# A nanobody against the Holliday junction nuclease RuvC

The starting design is a 121-residue nanobody that sits against RuvC using all three CDR loops and part of its framework.

Target sequence: MGKYLYGLDLSLSCTGVTIYDLEEKEFVYIGSLNTEKVKKKKDLYHNALKLKDIHDWLKGLKEKFPPQIVTIERGFSRFNTATQTIYRVHGIANLLFHDVNQIYYPPKTVKEAIYKGDATKAQVQKIIRNNFVYIEFENEDESDSFAVALTYLIKNDLIKFEKPIVEKKKRKTKETKKGKAKLEDF

Starting design: QVQLVESGGGMVQPGGSLRLSCAASGFIFDLTKMSWVRRAPGKGPEWVSTISHDGGWTSYADSVKGRFTISRDNAKNTLYLQMNSLKPEDTALYYCARVAEGSPNGGRPHWGQGTQVTVSS

Predicted starting complex, target first:
């Protein structure tokens, strides 16, 4: 049984991990593993070599930072090559962390926790940087993993976080409701 | 217990150089991304530089690029900041911090007393 929260941004090319100490209430690790430099080996399946590097890396982290809970950003649910490749990485993580509670967040949930559901990635990253002055992310995979972990902390009231007020300019109100057949012109 | 102890500050004329050190203990230093942060009199904290756990990636605030160099020695659990071509605007109390320490919502930005750098004629 561990004391750490993991935030995972899983991908074959570059996987991001953020780790938070639930007892000391501080982030202790933010990093990523880039597999684009993995060398091909004759007669071996190249993606398997990348998957092994990711597995060995995550296993090393698990040994040093025993997880209590693992949070993962949910990928797309379409059948295409990119989605299939991503879910192979999910399978490795799911197996490695089989003895730990694993919580999936859709991307919209992550954005809503930090700002708003239709926020751009750039808006989310800016808000994170405004709240955590000492954080600098090496790449997007690090910031994405941080956002996943942060979502758990916010939703469970484990961290104070001030998101910007979402303001919309009010139009002058016309009390026109409804309802008439629409004619679409394009 | 996490401890971060900064040293190497002092008074120096414009154009001078200083090398800051940060002795770290109480955590796994060689897995930890580290930063330098400074606080000028009457101002809030300003990020200066960050280095990855193995030293392979570094980043600098625009105001210090080309003049400051962050480095680390994982065998000695020590973080460094080489500061060259110092300007009066660099006058501040300098702190080392672990990445993700400090939050406007409740974290402390650093653990030590810092080390004072004063650049004046």
């Amino acid at each position: 049984m561990g004391k750490y929260l993991y935030g995972l941004d899983l991908s074959l090319s570059c996987t991001g991990v953020t780790i938070y100490d639930l007892e000391e209430k501080e982030f202790v690790y933010i990093g990523s593993l880039n597999t684009e430099k993995v060398k091909k080996k004759k007669d071996l399946y190249h993606n398997a070599l990348k998957l092994k590097d990711i597995h060995d890396w995550l296993k090393g982290l698990k040994e040093k930072f025993p997880p209590q809970i693992v949070t993962i950003e949910r990928g797309f649910s379409r059948f295409n090559t990119a989605t299939q490749t991503i879910y192979r990485v999910h399978g490795i993580a799911n197996l490695l962390f089989h003895d730990v509670n694993q919580i999936y967040y859709p991307p919209k949930t992550v954005k809503e926790a930090i700002y708003k559901g239709d926020a751009t990635k750039a808006q989310v990253q800016k808000i994170i940087r405004n709240n955590f002055v000492y954080i600098e992310f090496e790449n997007e995979d690090e910031s994405d993993s941080f956002a996943v972990a942060l979502t758990y902390l916010i939703k469970n009231d484990l961290i104070k976080f001030e998101k910007p007020i979402v303001e919309k300019k009010k139009r002058k109100t016309k009390e026109t409701k409804k309802g008439k057949a629409k004619l679409e012109d394009f | 217990q996490v401890q971060l102890v900064e040293s190497g500050g002092g008074m120096v004329q414009p154009g001078g150089s200083l090398r800051l050190s940060c002795a770290a203990s109480g955590f796994i230093f060689d897995l930890t991304k580290m930063s330098w942060v400074r606080r000028a009199p009457g101002k809030g904290p300003e990020w200066v530089s960050t280095i990855s756990h193995d030293g392979g990636w570094t980043s600098y605030a625009d105001s210090v690029k080309g003049r400051f160099t962050i480095s680390r020695d994982n065998a000695k659990n020590t973080l460094y900041l080489q500061m060259n071509s110092l300007k009066p605007e660099d006058t501040a109390l300098y702190y080392c911090a672990r990445v993700a320490e400090g939050s406007p919502n409740g974290g402390r930005p650093h653990w030590g007393q810092g080390t004072q750098v004063t650049v004046s004629s």

Every structure and binding outcome here is a computational prediction, and none comes from an experiment. Residues are numbered sequentially along each chain, not by an antibody scheme.

In CDR1, Ile28 and Leu31 rest against target Phe65, and the binder's Lys33 forms a salt bridge with target Glu142. Framework residues Val37 and Pro45 meet target Tyr134. In CDR2, Thr50 touches target Glu136, and Trp57 lies along target Glu136, Phe137 and Glu138. CDR3 sets Val99 and Ala100 against a hydrophobic patch of target Phe27, Ile30 and Ile135, while its Arg98 pairs with target Glu26.

## CDR3 beside target Val133

Under p.Glu101Tyr, the predicted affinity of this binder moves upward. The binder's Glu101 holds a negative charge close to target Glu26. Tyr101 is neutral, lies against target Val133 and Tyr134, and makes a backbone-to-backbone hydrogen bond with Val133. Elsewhere, binder Val99 gains contact with target Phe27, and binder Ser103 loses contact with target Phe132. Relief of repulsion and the added aromatic surface probably both help. The mutation is carried forward.

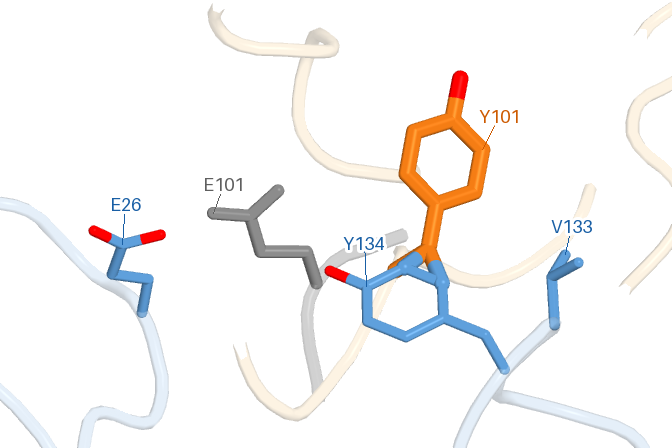
The p.Glu101Tyr site, with the old side chain in gray, the new one in orange, and target Glu26, Val133 and Tyr134 in blue. The close-ups each come from a single predicted structure, whose polar contacts are dashed; the discussion ignores those that don't recur across predictions.

## CDR2 and CDR1 near target Glu138 and Tyr134

The predicted affinity for p.Ser52His is severely compromised relative to the best design so far. The binder's small Ser52 only grazes target Glu138, and with histidine there the complex cannot be modelled reliably. The ring may be too bulky for the space, although no contacts are available to confirm this. Serine stays.

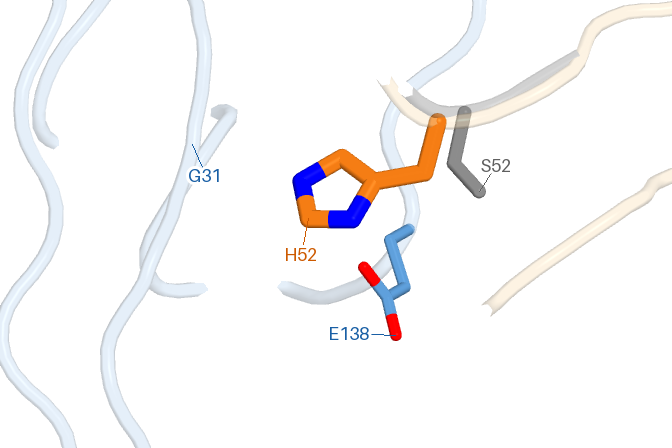
The p.Ser52His site, with target Gly31 and Glu138.

The interface after p.Ser35Asn/p.Ser52Met is predicted to be far less stable. Beforehand, binder Ser35 rests against target Tyr134, and binder Ser52 sits at the edge of target Glu138. The mutant has no dependable placement and is dropped. Both mutations enlarge a small side chain, so crowding is plausible, but neither can be blamed separately.

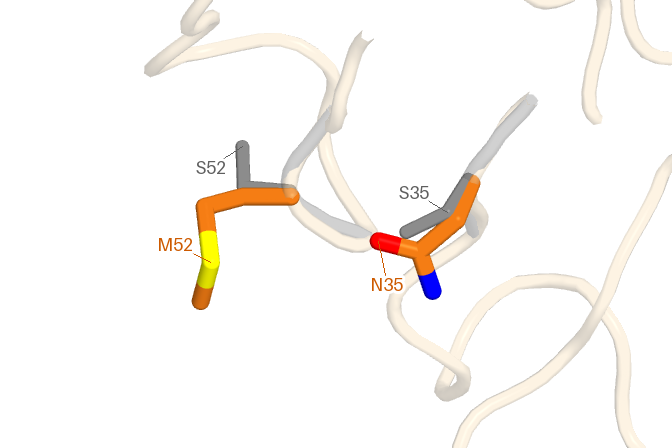
The p.Ser35Asn/p.Ser52Met sites, with the old binder laid onto the new pose and no target residue near enough to draw.

## CDR3 around target Phe27 and Glu26

With p.Ala100Val/p.Gly102Pro applied, modelled binding is roughly maintained. Binder Ala100 only brushes target Phe132, Tyr134 and Ile135, whereas Val100 settles against target Phe27, Phe132 and Ile135. Binder position 102 stays peripheral: glycine skims target Asn131 through Val133, and proline skims only Val133. The extra hydrophobic contact brings no net benefit in this pair, and the mutant is not kept.

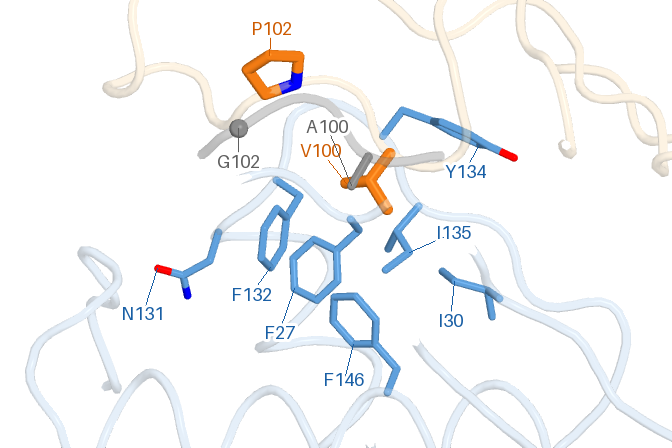
The p.Ala100Val/p.Gly102Pro sites, with target residues including Phe27, Phe132 and Ile135.

Consider p.Arg98His/p.Arg108Asn. Relative to the best design so far, the computed affinity is lowered. Binder Arg98 lies against target Glu26, forms a salt bridge with it, and hydrogen-bonds through its backbone to target Tyr134. His98 has only a faint contact with target Phe27. Binder Arg108 is loosely near target Glu24 and Glu26, while Asn108 finds no steady partner.

A new hydrogen bond from binder Lys33 to the backbone of target Ile30 does not make up the difference. Removing positive charge beside acidic residues is the likely cost, and both arginines stay.

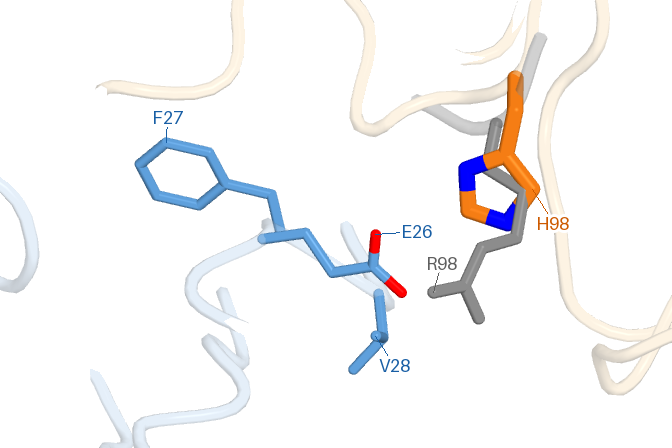
The p.Arg98His site, with target Glu26, Phe27 and Val28.

The outcome of p.Arg98Gln is a large predicted loss of binding. The binder's Gln98 still hydrogen-bonds to target Glu26, but the salt bridge and the backbone bond to target Tyr134 are gone. This single mutation isolates Arg98 and suggests that a neutral polar group cannot replace its charge and reach. The contacts do not explain why it fares worse than the histidine-containing pair. Arg98 is retained.

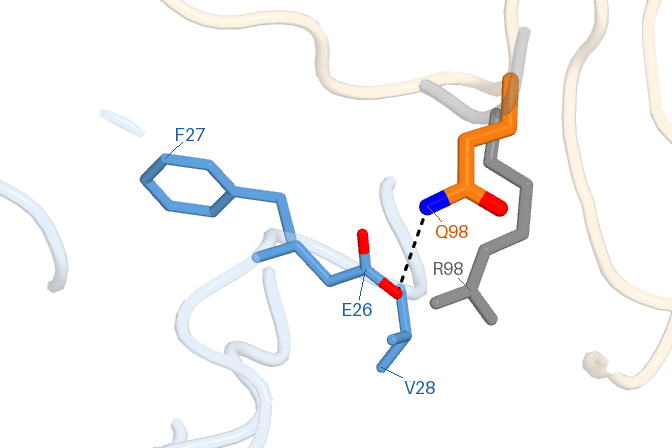
The p.Arg98Gln site, with target Glu26, Phe27 and Val28.

## CDR2, CDR1 and the base of CDR3

Under p.Trp57Arg, the expected affinity moves sharply downward. Binder Trp57 spreads its ring across target Glu136, Phe137 and Glu138, and the arginine mutant yields no trustworthy bound arrangement. A positive charge might seem suited to those glutamates, but the broad, flat indole appears to matter more. Tryptophan stays.

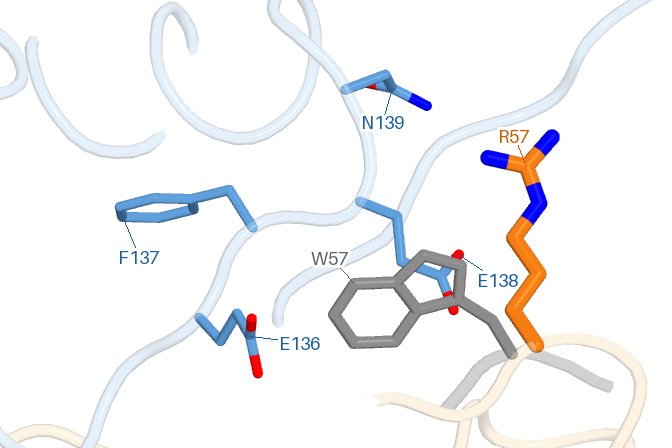
The p.Trp57Arg site, with target Glu136, Phe137, Glu138 and Asn139.

Predicted affinity for p.Leu31Trp/p.Arg98Ile is badly compromised. Binder Leu31 fits against target Tyr29, Lys64 and Phe65, and binder Arg98 pairs with target Glu26. With both replaced, the binder's position is uncertain. Isoleucine cannot form the salt bridge, which could be enough to explain the loss, so little is learned about tryptophan at position 31. The mutant is set aside.

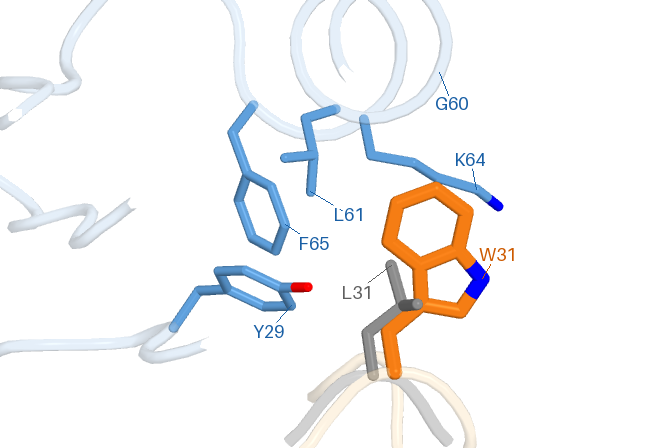
The p.Leu31Trp site, with target residues including Tyr29, Lys64 and Phe65.

## Along target Asn130 to Glu138 and the neighboring strand

The interface after p.Ser52Asn/p.Ser103Arg is predicted to be far more stable. Binder Asn52 hydrogen-bonds to target Glu138, which serine hardly reaches. Binder Arg103 keeps the backbone-to-backbone bond that Ser103 makes with target Asn131, adds a hydrogen bond to the backbone of target Asn130, and lies along target Asn131, Phe132 and Val133. Binder Ala100 also gains contact with target Phe132, while binder Lys33 loses a salt bridge to target Glu138.

A compact amide seems to suit position 52, and arginine offers both a long contact surface and hydrogen-bond donors for backbone carbonyls. Their shares of the gain are unknown, and both are carried forward.

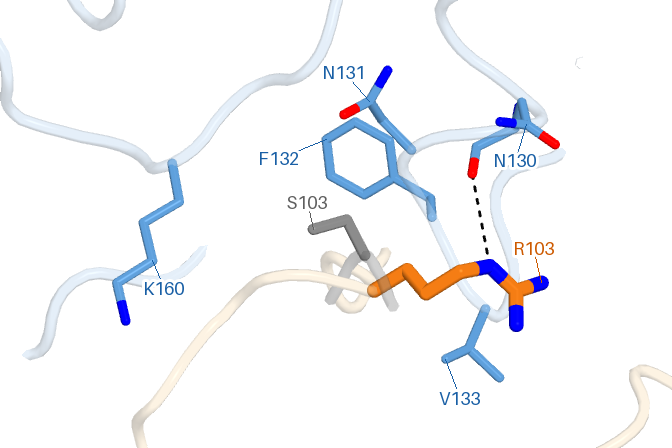
The p.Ser103Arg site, with target Asn130 through Val133 and Lys160.

With p.Gly102Pro/p.Pro104Gly applied, binding is predicted to be enhanced. Binder position 102 goes from glancing contacts to a proline ring seated against target Phe132 and Ile159. Binder position 104 gives up close contact with target Asn131 and Lys160, and binder Lys33 gains a hydrogen bond to the backbone of target Glu136.

Pro102 brings no gain in the earlier pairing with Val100, so its value seems to depend on its neighbors. Perhaps Gly104 frees the loop, or Arg103 positions it, so that the ring can settle. This mutant becomes the best design so far.

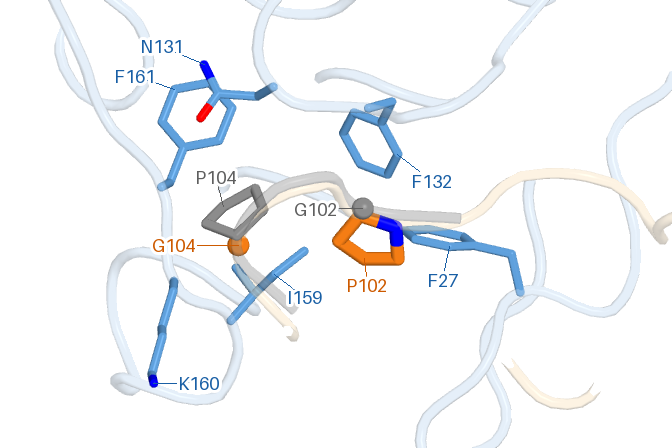
The p.Gly102Pro/p.Pro104Gly sites, with target residues including Asn131, Phe132, Ile159 and Lys160.

Consider p.Val99Ala/p.Pro102Gly. Against the best design so far, the modelled affinity is greatly lowered. Binder Val99 spans the target strand from Phe27 to Ile30, but alanine reaches only Phe27 and Val28. Binder Gly102 loses the proline's fit against target Phe132 and Ile159.

Other contacts also slip, including binder Ser35 with target Tyr134 and binder Tyr101 with target Val133, though binder His110 gains a hydrogen bond to target Glu26. Both mutations remove nonpolar surface, which probably drives the loss. Neither is kept.

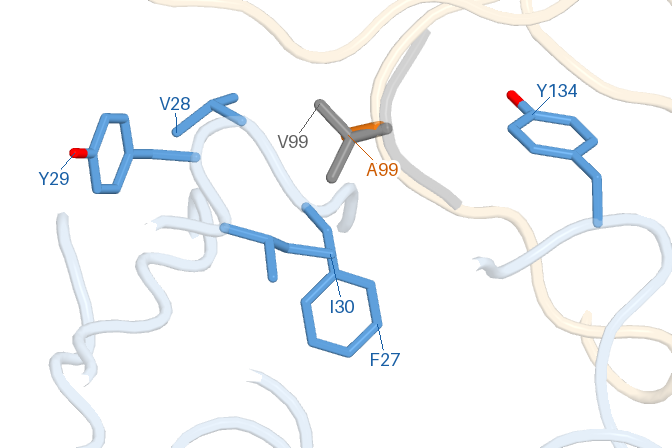
The p.Val99Ala site, with target Phe27 through Ile30 and Tyr134.

## Facing target Glu136, Glu138 and Glu26

The outcome of p.Thr50Leu/p.Asn52Glu is a large loss of computed binding. Binder Thr50 contacts target Glu136 and binder Asn52 bonds to target Glu138, whereas the mutant cannot be placed with confidence. Glu52 would bring a negative charge toward Glu138, and Leu50 would put nonpolar bulk beside Glu136. Either could be responsible, and the pair is dropped.

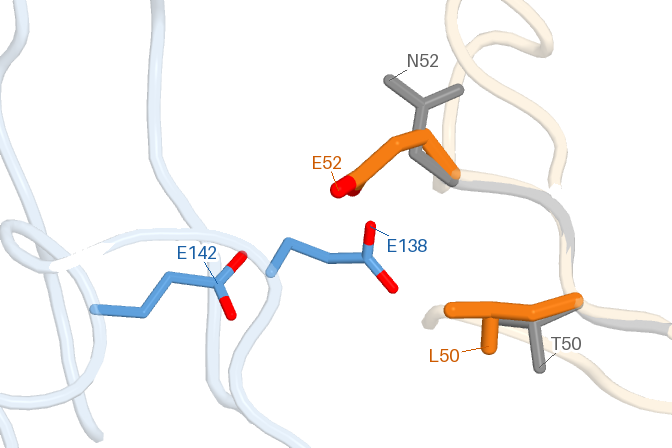
The p.Thr50Leu/p.Asn52Glu sites, with the old binder laid onto the new pose and target Glu138 and Glu142 drawn.

Under p.Thr50Lys/p.Arg98Glu, predicted affinity falls steeply, and no reliable complex emerges. Reversing the charge at binder position 98 would turn the salt bridge with target Glu26 into a repulsion. Binder Lys50 could in principle pair with target Glu136, but any benefit or harm from it cannot be separated out. The best design so far is unchanged.

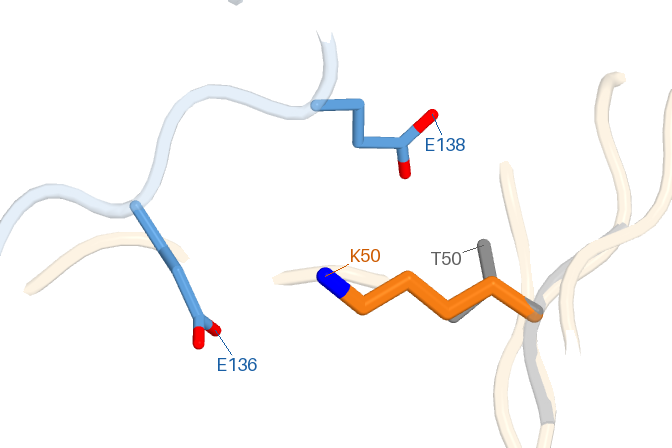
The p.Thr50Lys site, with the old binder laid onto the new pose and target Glu136 and Glu138 drawn.

Expected affinity for p.Thr50Ile is compromised. Binder Ile50 contacts target Glu136, as threonine does, but its surroundings shift. Binder Trp57 loses contact with that glutamate, binder Lys33 loses its bond to the same residue's backbone, and binder Ala100 leaves target Phe27. New links from binder Lys33 to target Glu138 and from binder His110 to target Glu26 do not compensate. The smaller, polar threonine seems to fit this acidic stretch better, and it stays.

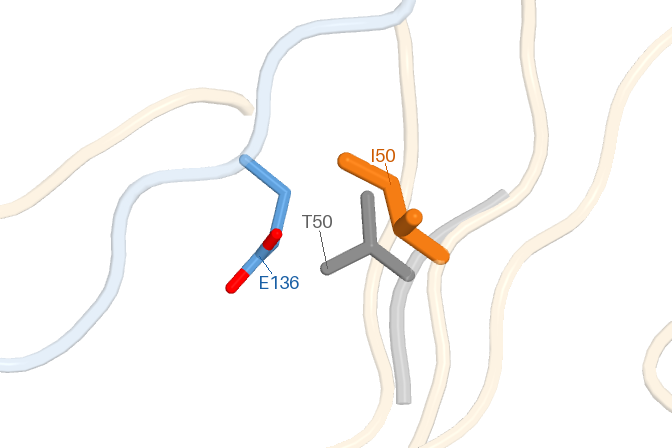
The p.Thr50Ile site, with target Glu136.

## CDR3 along the target backbone

The interface after p.Tyr101Gly/p.Arg103Val is predicted to be far less stable. Binder Tyr101 rests on target Val133 and Tyr134 and shares backbone hydrogen bonds with both, while glycine keeps only faint contacts. Binder Val103 preserves contact with target Asn131 through Val133 and the backbone bond to Asn131, but lacks arginine's bonds to the backbones of target Asn130 and Phe132.

Among other shifts, binder Arg98 loses its bond to target Tyr134, and binder Gly104 gains one to target Lys160. A more flexible loop with fewer anchors is a plausible cause, though neither mutation is isolated. The mutant is not kept.

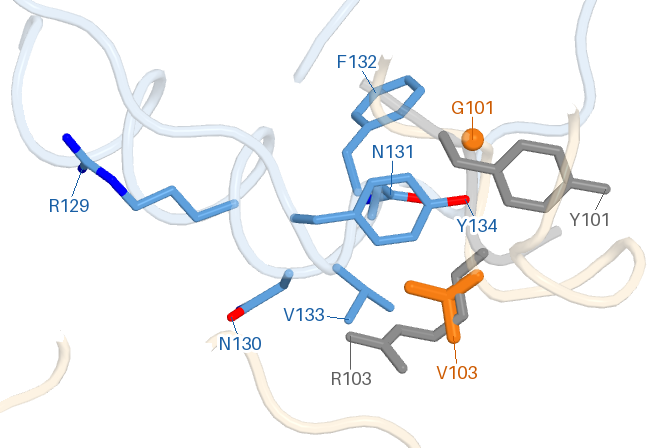
The p.Tyr101Gly/p.Arg103Val sites, with target Arg129 through Tyr134.

## The whole interface

The best design overall carries p.Ser52Asn/p.Glu101Tyr/p.Gly102Pro/p.Ser103Arg/p.Pro104Gly. It is predicted to bind far better than the starting design, and its interface is modelled with confidence.

Final design: QVQLVESGGGMVQPGGSLRLSCAASGFIFDLTKMSWVRRAPGKGPEWVSTINHDGGWTSYADSVKGRFTISRDNAKNTLYLQMNSLKPEDTALYYCARVAYPRGNGGRPHWGQGTQVTVSS

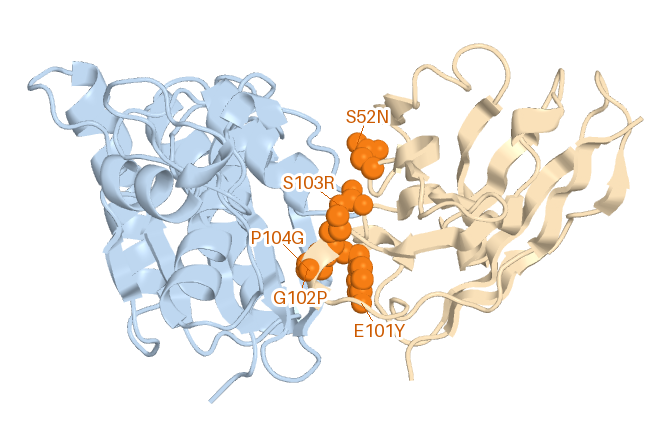
The final complex, with the target in pale blue, the binder in pale orange, and side chains that differ from the start as orange spheres.

The predictions favor a binder whose CDR3 follows the target backbone from Asn130 to Tyr134 and covers the hydrophobic patch around target Phe27 and Phe132. On the binder, this means arginine at 98 to pair with target Glu26, nonpolar side chains at 99 and 100, and a neutral aromatic at 101. Binder Pro102, Arg103 and Gly104 are favored in combination, with evidence only from paired mutations.

Facing target Glu136 to Glu138, the predictions favor compact polar residues at binder positions 50 and 52, threonine and asparagine respectively, and the broad ring of binder Trp57. They disfavor acidic side chains near the target's glutamates, bulkier residues at 50 or 52, and trimming the CDR3 side chains that lie against the target. They also disfavor trading aromatic contact at 57 for positive charge, even on this acidic surface.